A minibinder against the phosphohistidine phosphatase SixA

The target is SixA from an unclassified Gemmatimonadota bacterium, and the binder has 84 residues. All structures here are computed, and every verdict on binding is a prediction from a modelled interface, not a measurement.

Target: MQLLVVRHGIAVEQDEWAREHSDDTERPLTAEGKKKMKECAKRLRAIVPRVDVVATSPLTRALQTAAILAKIYEKGEPVIVDALSPGQHPPALAAWLRTQGTQKTVTIVGHEPGLGATVSWFTAGSERSFLELGKGGACLLDLGDRIESGDAMLLWVLRPSHLRALS

Starting design: MREERLRRLRRAVRDFLDMLRQNPEIDGELIIAAKTPEDFERYLRLVKEIIAEYPDQPIEIKVREISSDDGDDGPFYLIELRRA

Predicted complex (target, then binder):
Amino acid sequence: MQLLVVRHGIAVEQDEWAREHSDDTERPLTAEGKKKMKECAKRLRAIVPRVDVVATSPLTRALQTAAILAKIYEKGEPVIVDALSPGQHPPALAAWLRTQGTQKTVTIVGHEPGLGATVSWFTAGSERSFLELGKGGACLLDLGDRIESGDAMLLWVLRPSHLRALS
Amino acid sequence: MREERLRRLRRAVRDFLDMLRQNPEIDGELIIAAKTPEDFERYLRLVKEIIAEYPDQPIEIKVREISSDDGDDGPFYLIELRRA
């Protein structure tokens, strides 16, 4: 199984949102964030031409990012996975991924610092992060067959600007 | 297990170098994690062997140790590849 790890796109600034809204989980992507995320998604498809599942955190900014990815990949509604929410730990995500064992490529949309900890846990067996994805950035993991801590290979990491440069 | 991991690593490094060759505008990174100093030395040797197969692509190799501050996991090691 390959895991395409995506950080949600550019959202409304937290302090700006908080002035008129009490619920940060509803904080949406900006118009610019949606446009840049569409560009990133088109370029991702050039490198990873097929995705079987698009999974996302339930937070609005992640769900909106996942919807853009699902549309570009010609998939249905994204699957909401609570293990991708802020404050969740990698073993919960791994348990969910094992239920997807017949799928070849799964995309996840989540948040930092959780995604960095997840990548480190799969590749090094530790939640001590060694990378941080930019908003709309991605990396690809080869999880192998067992989907276990420390068993994955990190295939590449791309910054959002590098994704938009791909033809 | 060790042989399978080395085969996966060899494929991952070759695929990354091929991707860089096919996409001159990409500045992506490949990061290899090793749990032990023995695996780190083995993986670094393998990486250098594969890079030598791509003489037309200058590759920068950086190595790091990620220290254990809390002591529950121990340190681990990184080999980072990118276009030079």

The binder's first strand pairs with the target's Val157 through the backbone of Glu29. Its first helix lies over the target's Asp142, Asp151 and Met153, while side chains from its three strands gather around the target's Phe130. Each mutant is made from the best design so far, called the parent, and compared with it.

1. I26E+G74L alters two binder loops, where Ile26 rests on the target's Leu166 and Gly74 grazes its Arg128. The prediction is a step back from the parent. Glu26 forms salt bridges with the target's Arg43 and Arg164, and Leu74 makes a backbone hydrogen bond to Arg128, but the binder's Asp27 leaves the target's His162. The new charge pairs may not repay the lost packing.

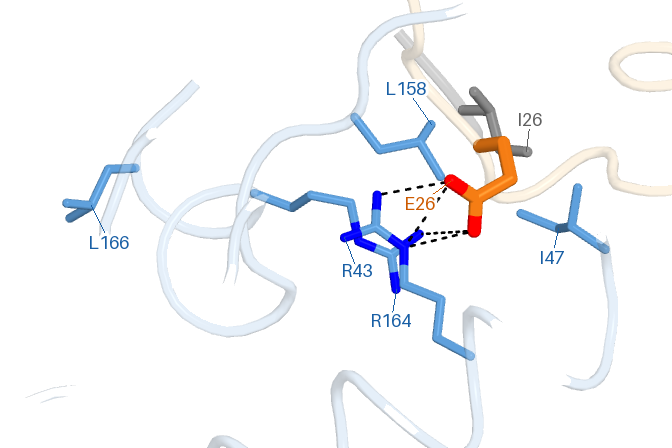
I26E near the target's Arg43, Arg164 and Leu166, with the old side chain gray, the new one orange and target residues blue. Only one of the repeated predictions is pictured each time, with dashes for its possible hydrogen bonds; a bond that most other predictions lack is treated as absent in the text.

2. D73E+F76V changes a loop aspartate that skims the target's Gly125 and a third-strand phenylalanine lying on its Ala124, Ser126 and Phe130. The interface is expected to become weaker. Glu73 hydrogen-bonds to Ser126, but Val76 reaches only Ala124, so the lost ring is a plausible cause.

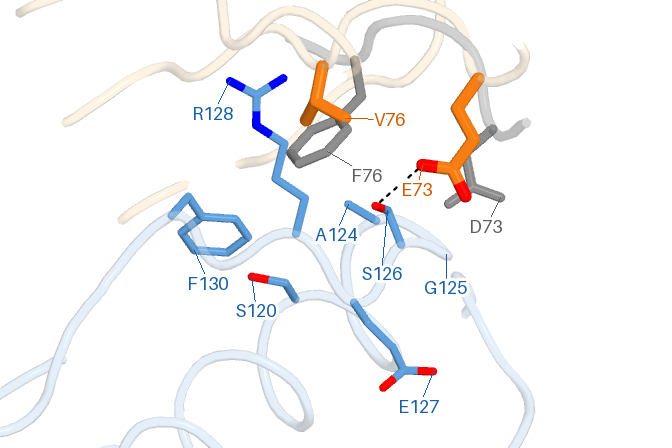
F76V and D73E beside the target's Ala124, Ser126 and Phe130.

3. R8Y replaces a first-helix arginine that packs on the target's Met153 and holds its Asp142 and Asp151 by salt bridges and hydrogen bonds to their backbones. The model indicates greatly diminished binding. Tyr8 keeps only the Met153 contact, presumably because a neutral ring cannot satisfy two carboxylates.

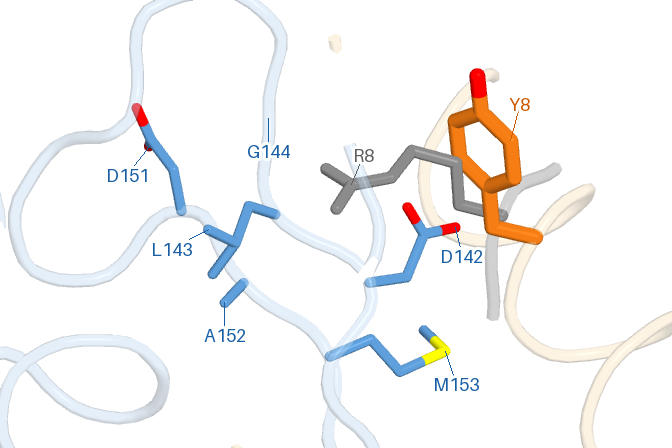
R8Y at the target's Asp142, Asp151 and Met153.

4. M19L+I26L changes a first-helix methionine on the target's Trp156 and the loop isoleucine on its Leu166. This mutant is predicted to bind more tightly, and it becomes the parent. Both leucines keep those contacts, while Leu19 adds the target's Ile47 and Leu26 its Leu158. Fuller coverage of this nonpolar patch is the likely reason, though the credit cannot be divided.

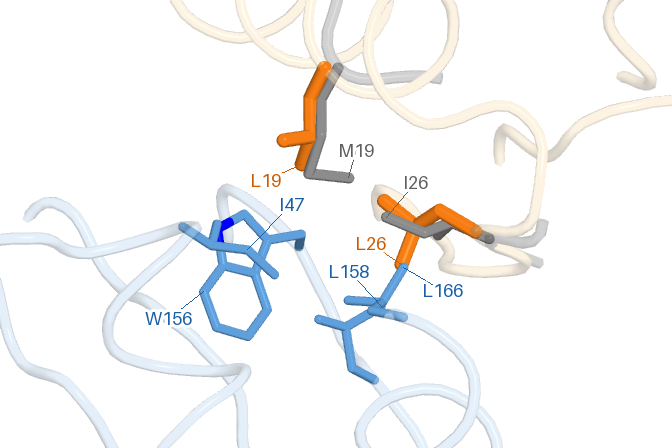
M19L and I26L among the target's Ile47, Trp156, Leu158 and Leu166.

5. R8K+A12F alters the arginine at the target's two aspartates and a nearby helix alanine that just reaches its Leu155. Relative to the parent, this is predicted to be a far poorer binder. Phe12 packs on the target's Asp142, Met153 and Leu155, but Lys8 retains only a salt bridge to Asp142. Positive charge alone seems no substitute for arginine's several hydrogen-bond donors.

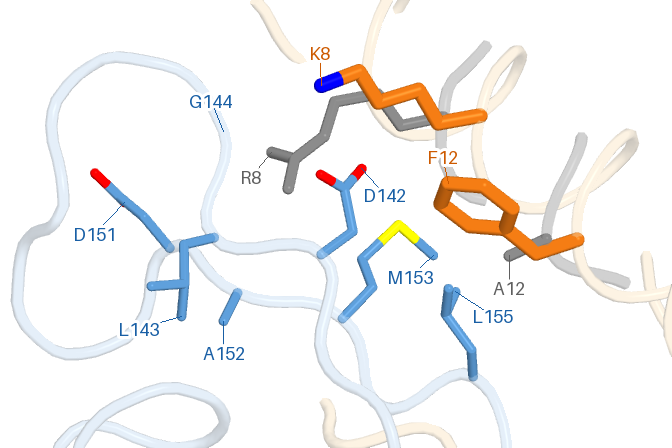
R8K and A12F facing the target's Asp142, Asp151, Met153 and Leu155.

6. M1K+R8Q changes the first residue, which brushes the target's Arg146, along with the arginine at its aspartates. The computed result is much weaker binding. Lys1 finds no lasting partner, and Gln8 only grazes the target's Met153. Since Met1 made so little contact, the missing arginine probably accounts for most of the loss.

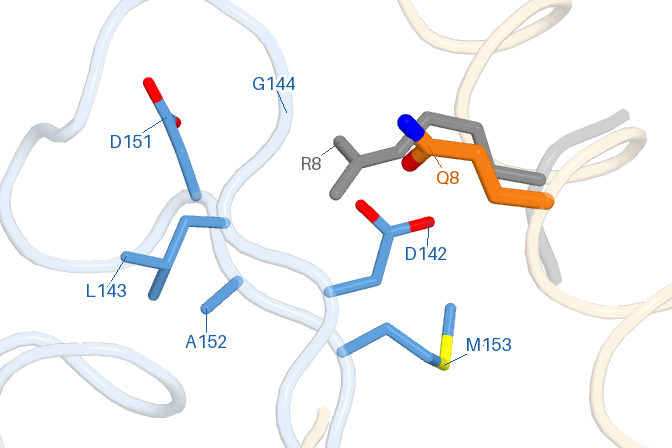
R8Q beside the target's Asp142, Asp151 and Met153.

7. R8G+D73W replaces the same arginine and the loop aspartate, which in this parent hydrogen-bonds to the target's Ser126. The prediction is a large regression. The model cannot place this binder reliably, so no new contacts can be described. Removing polar links at two separate sites may leave it poorly anchored.

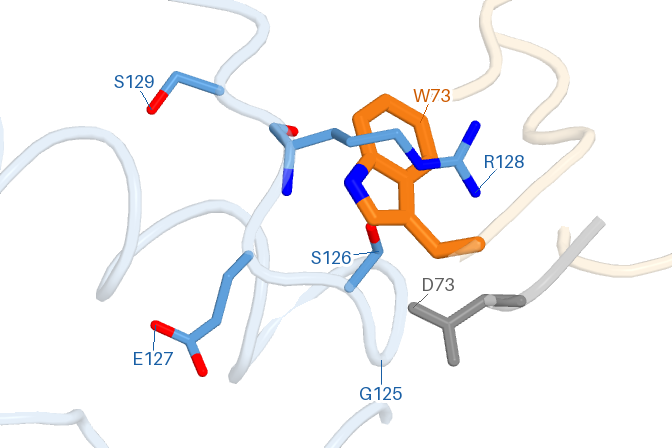
D73W, laid onto the parent's pose, near the target's Ser126 and Arg128.

8. R8K+L19F changes the arginine at the aspartates and the leucine on the target's Ile47 and Trp156. The modelled interface becomes far weaker. Lys8 merely packs on the target's Met153, while Phe19 trades Trp156 for Leu158, which the binder's Leu26 no longer touches. The ring may crowd its neighbour, but the lost arginine could be explanation enough.

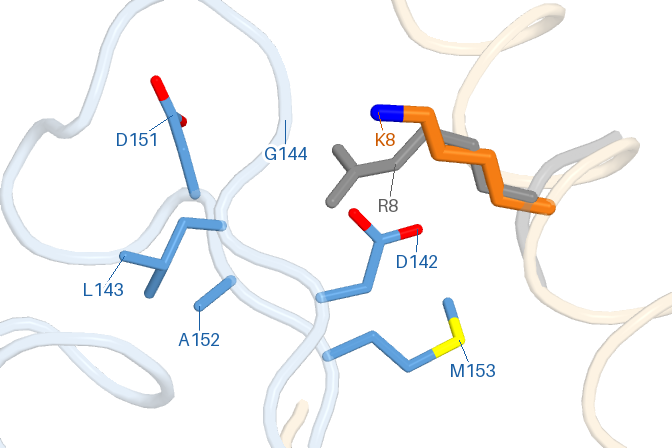
R8K near the target's Asp142, Asp151 and Met153.

9. G28P replaces the glycine just before the first strand, in faint contact with the target's Val157 and Leu158. According to the model it likely enhances binding, and it is carried into the new parent. Pro28 packs on Leu158. Its ring adds nonpolar surface and may also stiffen the loop leading into the paired strand.

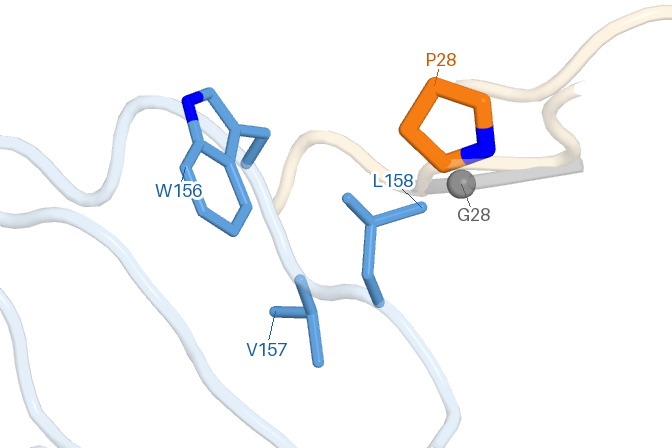
G28P beside the target's Val157 and Leu158.

10. L26I+R82Y changes the loop leucine on the target's Leu158 and a third-strand arginine close to the like charge of its Arg159. As modelled, the mutant is probably indistinguishable from the parent, which stays. Ile26 touches the target's Leu158 and Leu166, and Tyr82 makes no stable contact. Either isomer appears to suit position 26, and removing the repulsion brings no evident gain.

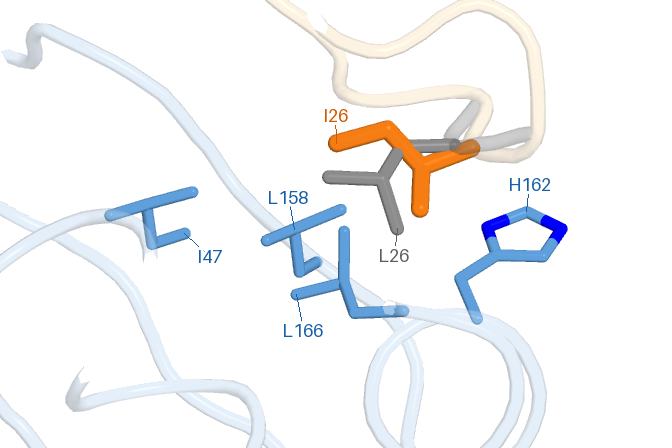
L26I near the target's Leu158 and Leu166.

11. F76V alone shrinks the side chain that now spans the target's Ala124, Ser126, Arg128 and Phe130. It yields a poorer predicted binder. Val76 touches only Ala124, and the binder's Ala33 loses the target's Thr123. Valine seems too short to cover this surface, which could also explain the second mutant.

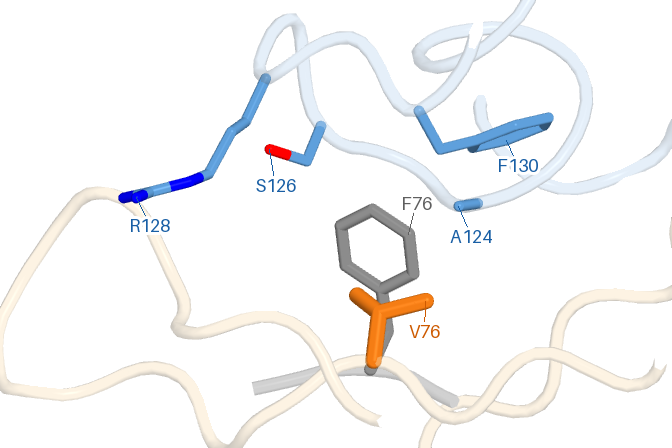
F76V against the target's Ala124, Ser126, Arg128 and Phe130.

12. G74P replaces a loop glycine whose backbone, in this parent, hydrogen-bonds to the target's Arg128. Computed binding is essentially unaltered, and the parent is kept. Pro74 only brushes Arg128, suggesting that the bond contributes little or that added rigidity offsets its loss.

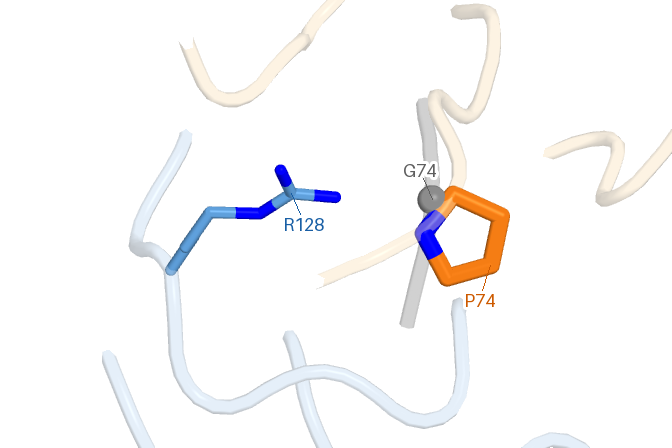
G74P next to the target's Arg128.

13. R8Y+E29L changes the arginine at the aspartates and the glutamate whose backbone pairs with the target's Val157. The model places it far behind the parent. Leu29 preserves the pairing, and Tyr8 hydrogen-bonds to Asp142, but both of the arginine's salt bridges are gone. R8Y alone gave a similar predicted loss, so it is the likely cause.

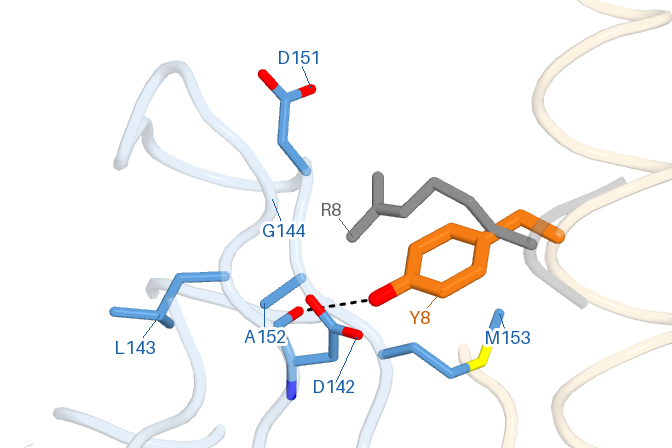
R8Y among the target's Asp142, Asp151 and Met153.

14. L9K+L30I alters a helix leucine on the target's Met153 and a first-strand leucine on its Leu155. The interface is expected to be neither stronger nor weaker, so the parent stands. Each new residue keeps the old partner, lysine presumably using the hydrocarbon part of its side chain.

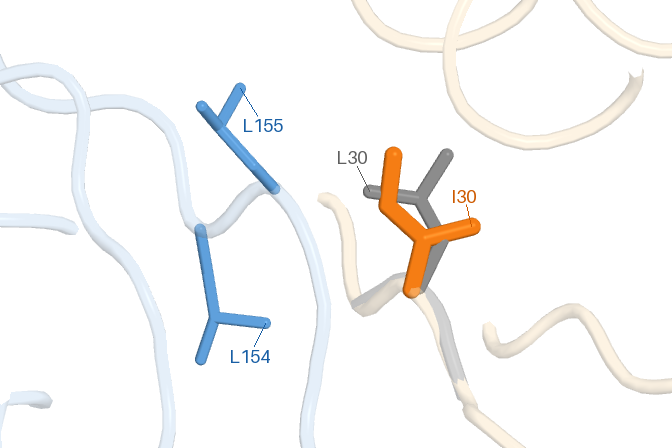
L30I beside the target's Leu154 and Leu155.

15. A33G+D73L changes a first-strand alanine on the target's Thr123 and Ala124, and the aspartate that now engages both its Ser126 and Arg128. The model points to sharply diminished binding. Neither new residue holds a steady contact, and the binder's Ile66 leaves the target's Phe130. The lost methyl group, the lost polar links or both may be responsible.

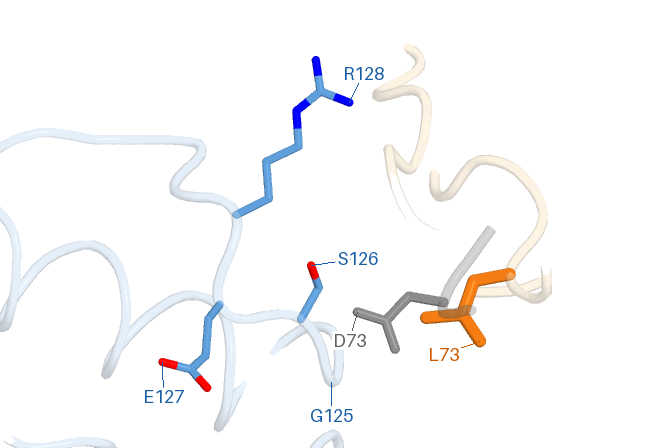
D73L near the target's Ser126 and Arg128.

16. L78F replaces a third-strand leucine that rests on the target's Phe130. Predicted binding is looser than the parent's. Phe78 still meets Phe130, but the binder's Ile66 loses it, and Ala33 parts from the target's Thr123 and Ala124. The larger ring appears to push its neighbours off the surface.

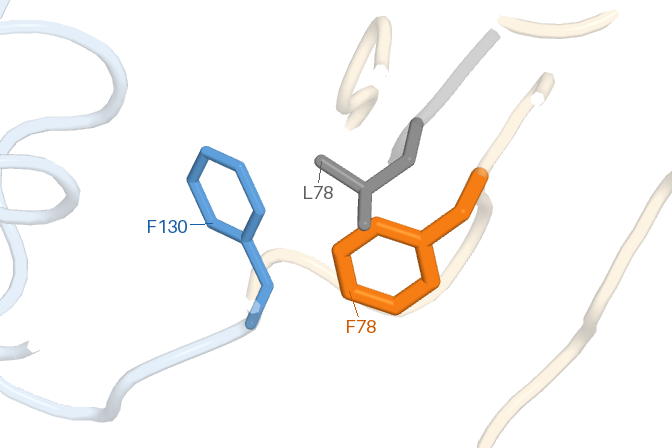
L78F against the target's Phe130.

17. K35R+P75D changes two loop residues that lightly touch the target's Ala124 and Arg128, respectively. The result is predicted to be an equivalent binder, and the parent remains. Arg35 packs on Ala124, Asp75 finds no steady partner, and the binder's Ser67 loses its backbone hydrogen bond to Arg128. These small gains and losses may cancel.

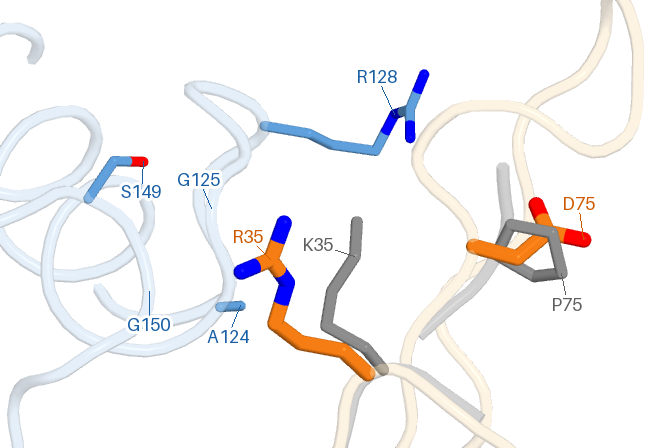
K35R and P75D near the target's Ala124 and Arg128.

The best design carries M19L+I26L+G28P. Its interface is modelled with confidence, and it is predicted to bind far better than the starting design.

Final design: MREERLRRLRRAVRDFLDLLRQNPELDPELIIAAKTPEDFERYLRLVKEIIAEYPDQPIEIKVREISSDDGDDGPFYLIELRRA

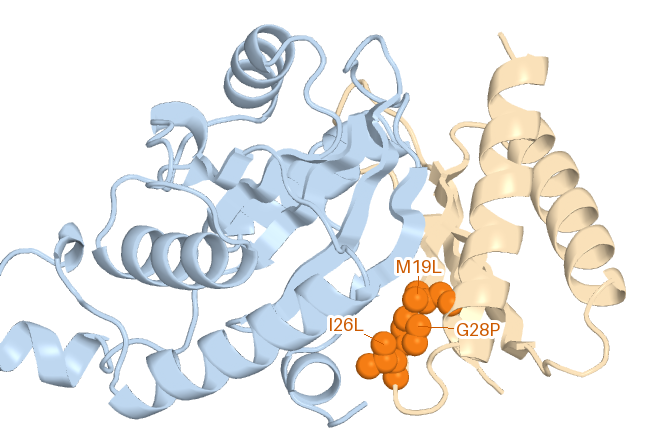
The final complex, with the target pale blue, the binder pale orange and the side chains that differ from the start as orange spheres.

Above all, the predictions favor arginine at binder position 8, facing the target's Asp142 and Asp151. Every mutant with lysine, glutamine, tyrosine or glycine there falls far behind. Around the strand pairing with the target's Val157, they favor nonpolar cover for its Ile47, Trp156 and Leu158: leucine at binder position 19, leucine or isoleucine at 26 and proline at 28.

At the target's Phe130, the models prefer a close fit, with phenylalanine at binder position 76 and leucine at 78. Shrinking the first or enlarging the second is best avoided. The binder's Ala33 and Asp73 look worth keeping, although neither is tested alone. Positions 9, 30, 35, 74, 75 and 82 appear to tolerate the changes that leave predicted binding level, and new salt bridges at position 26 show no sign of replacing nonpolar packing.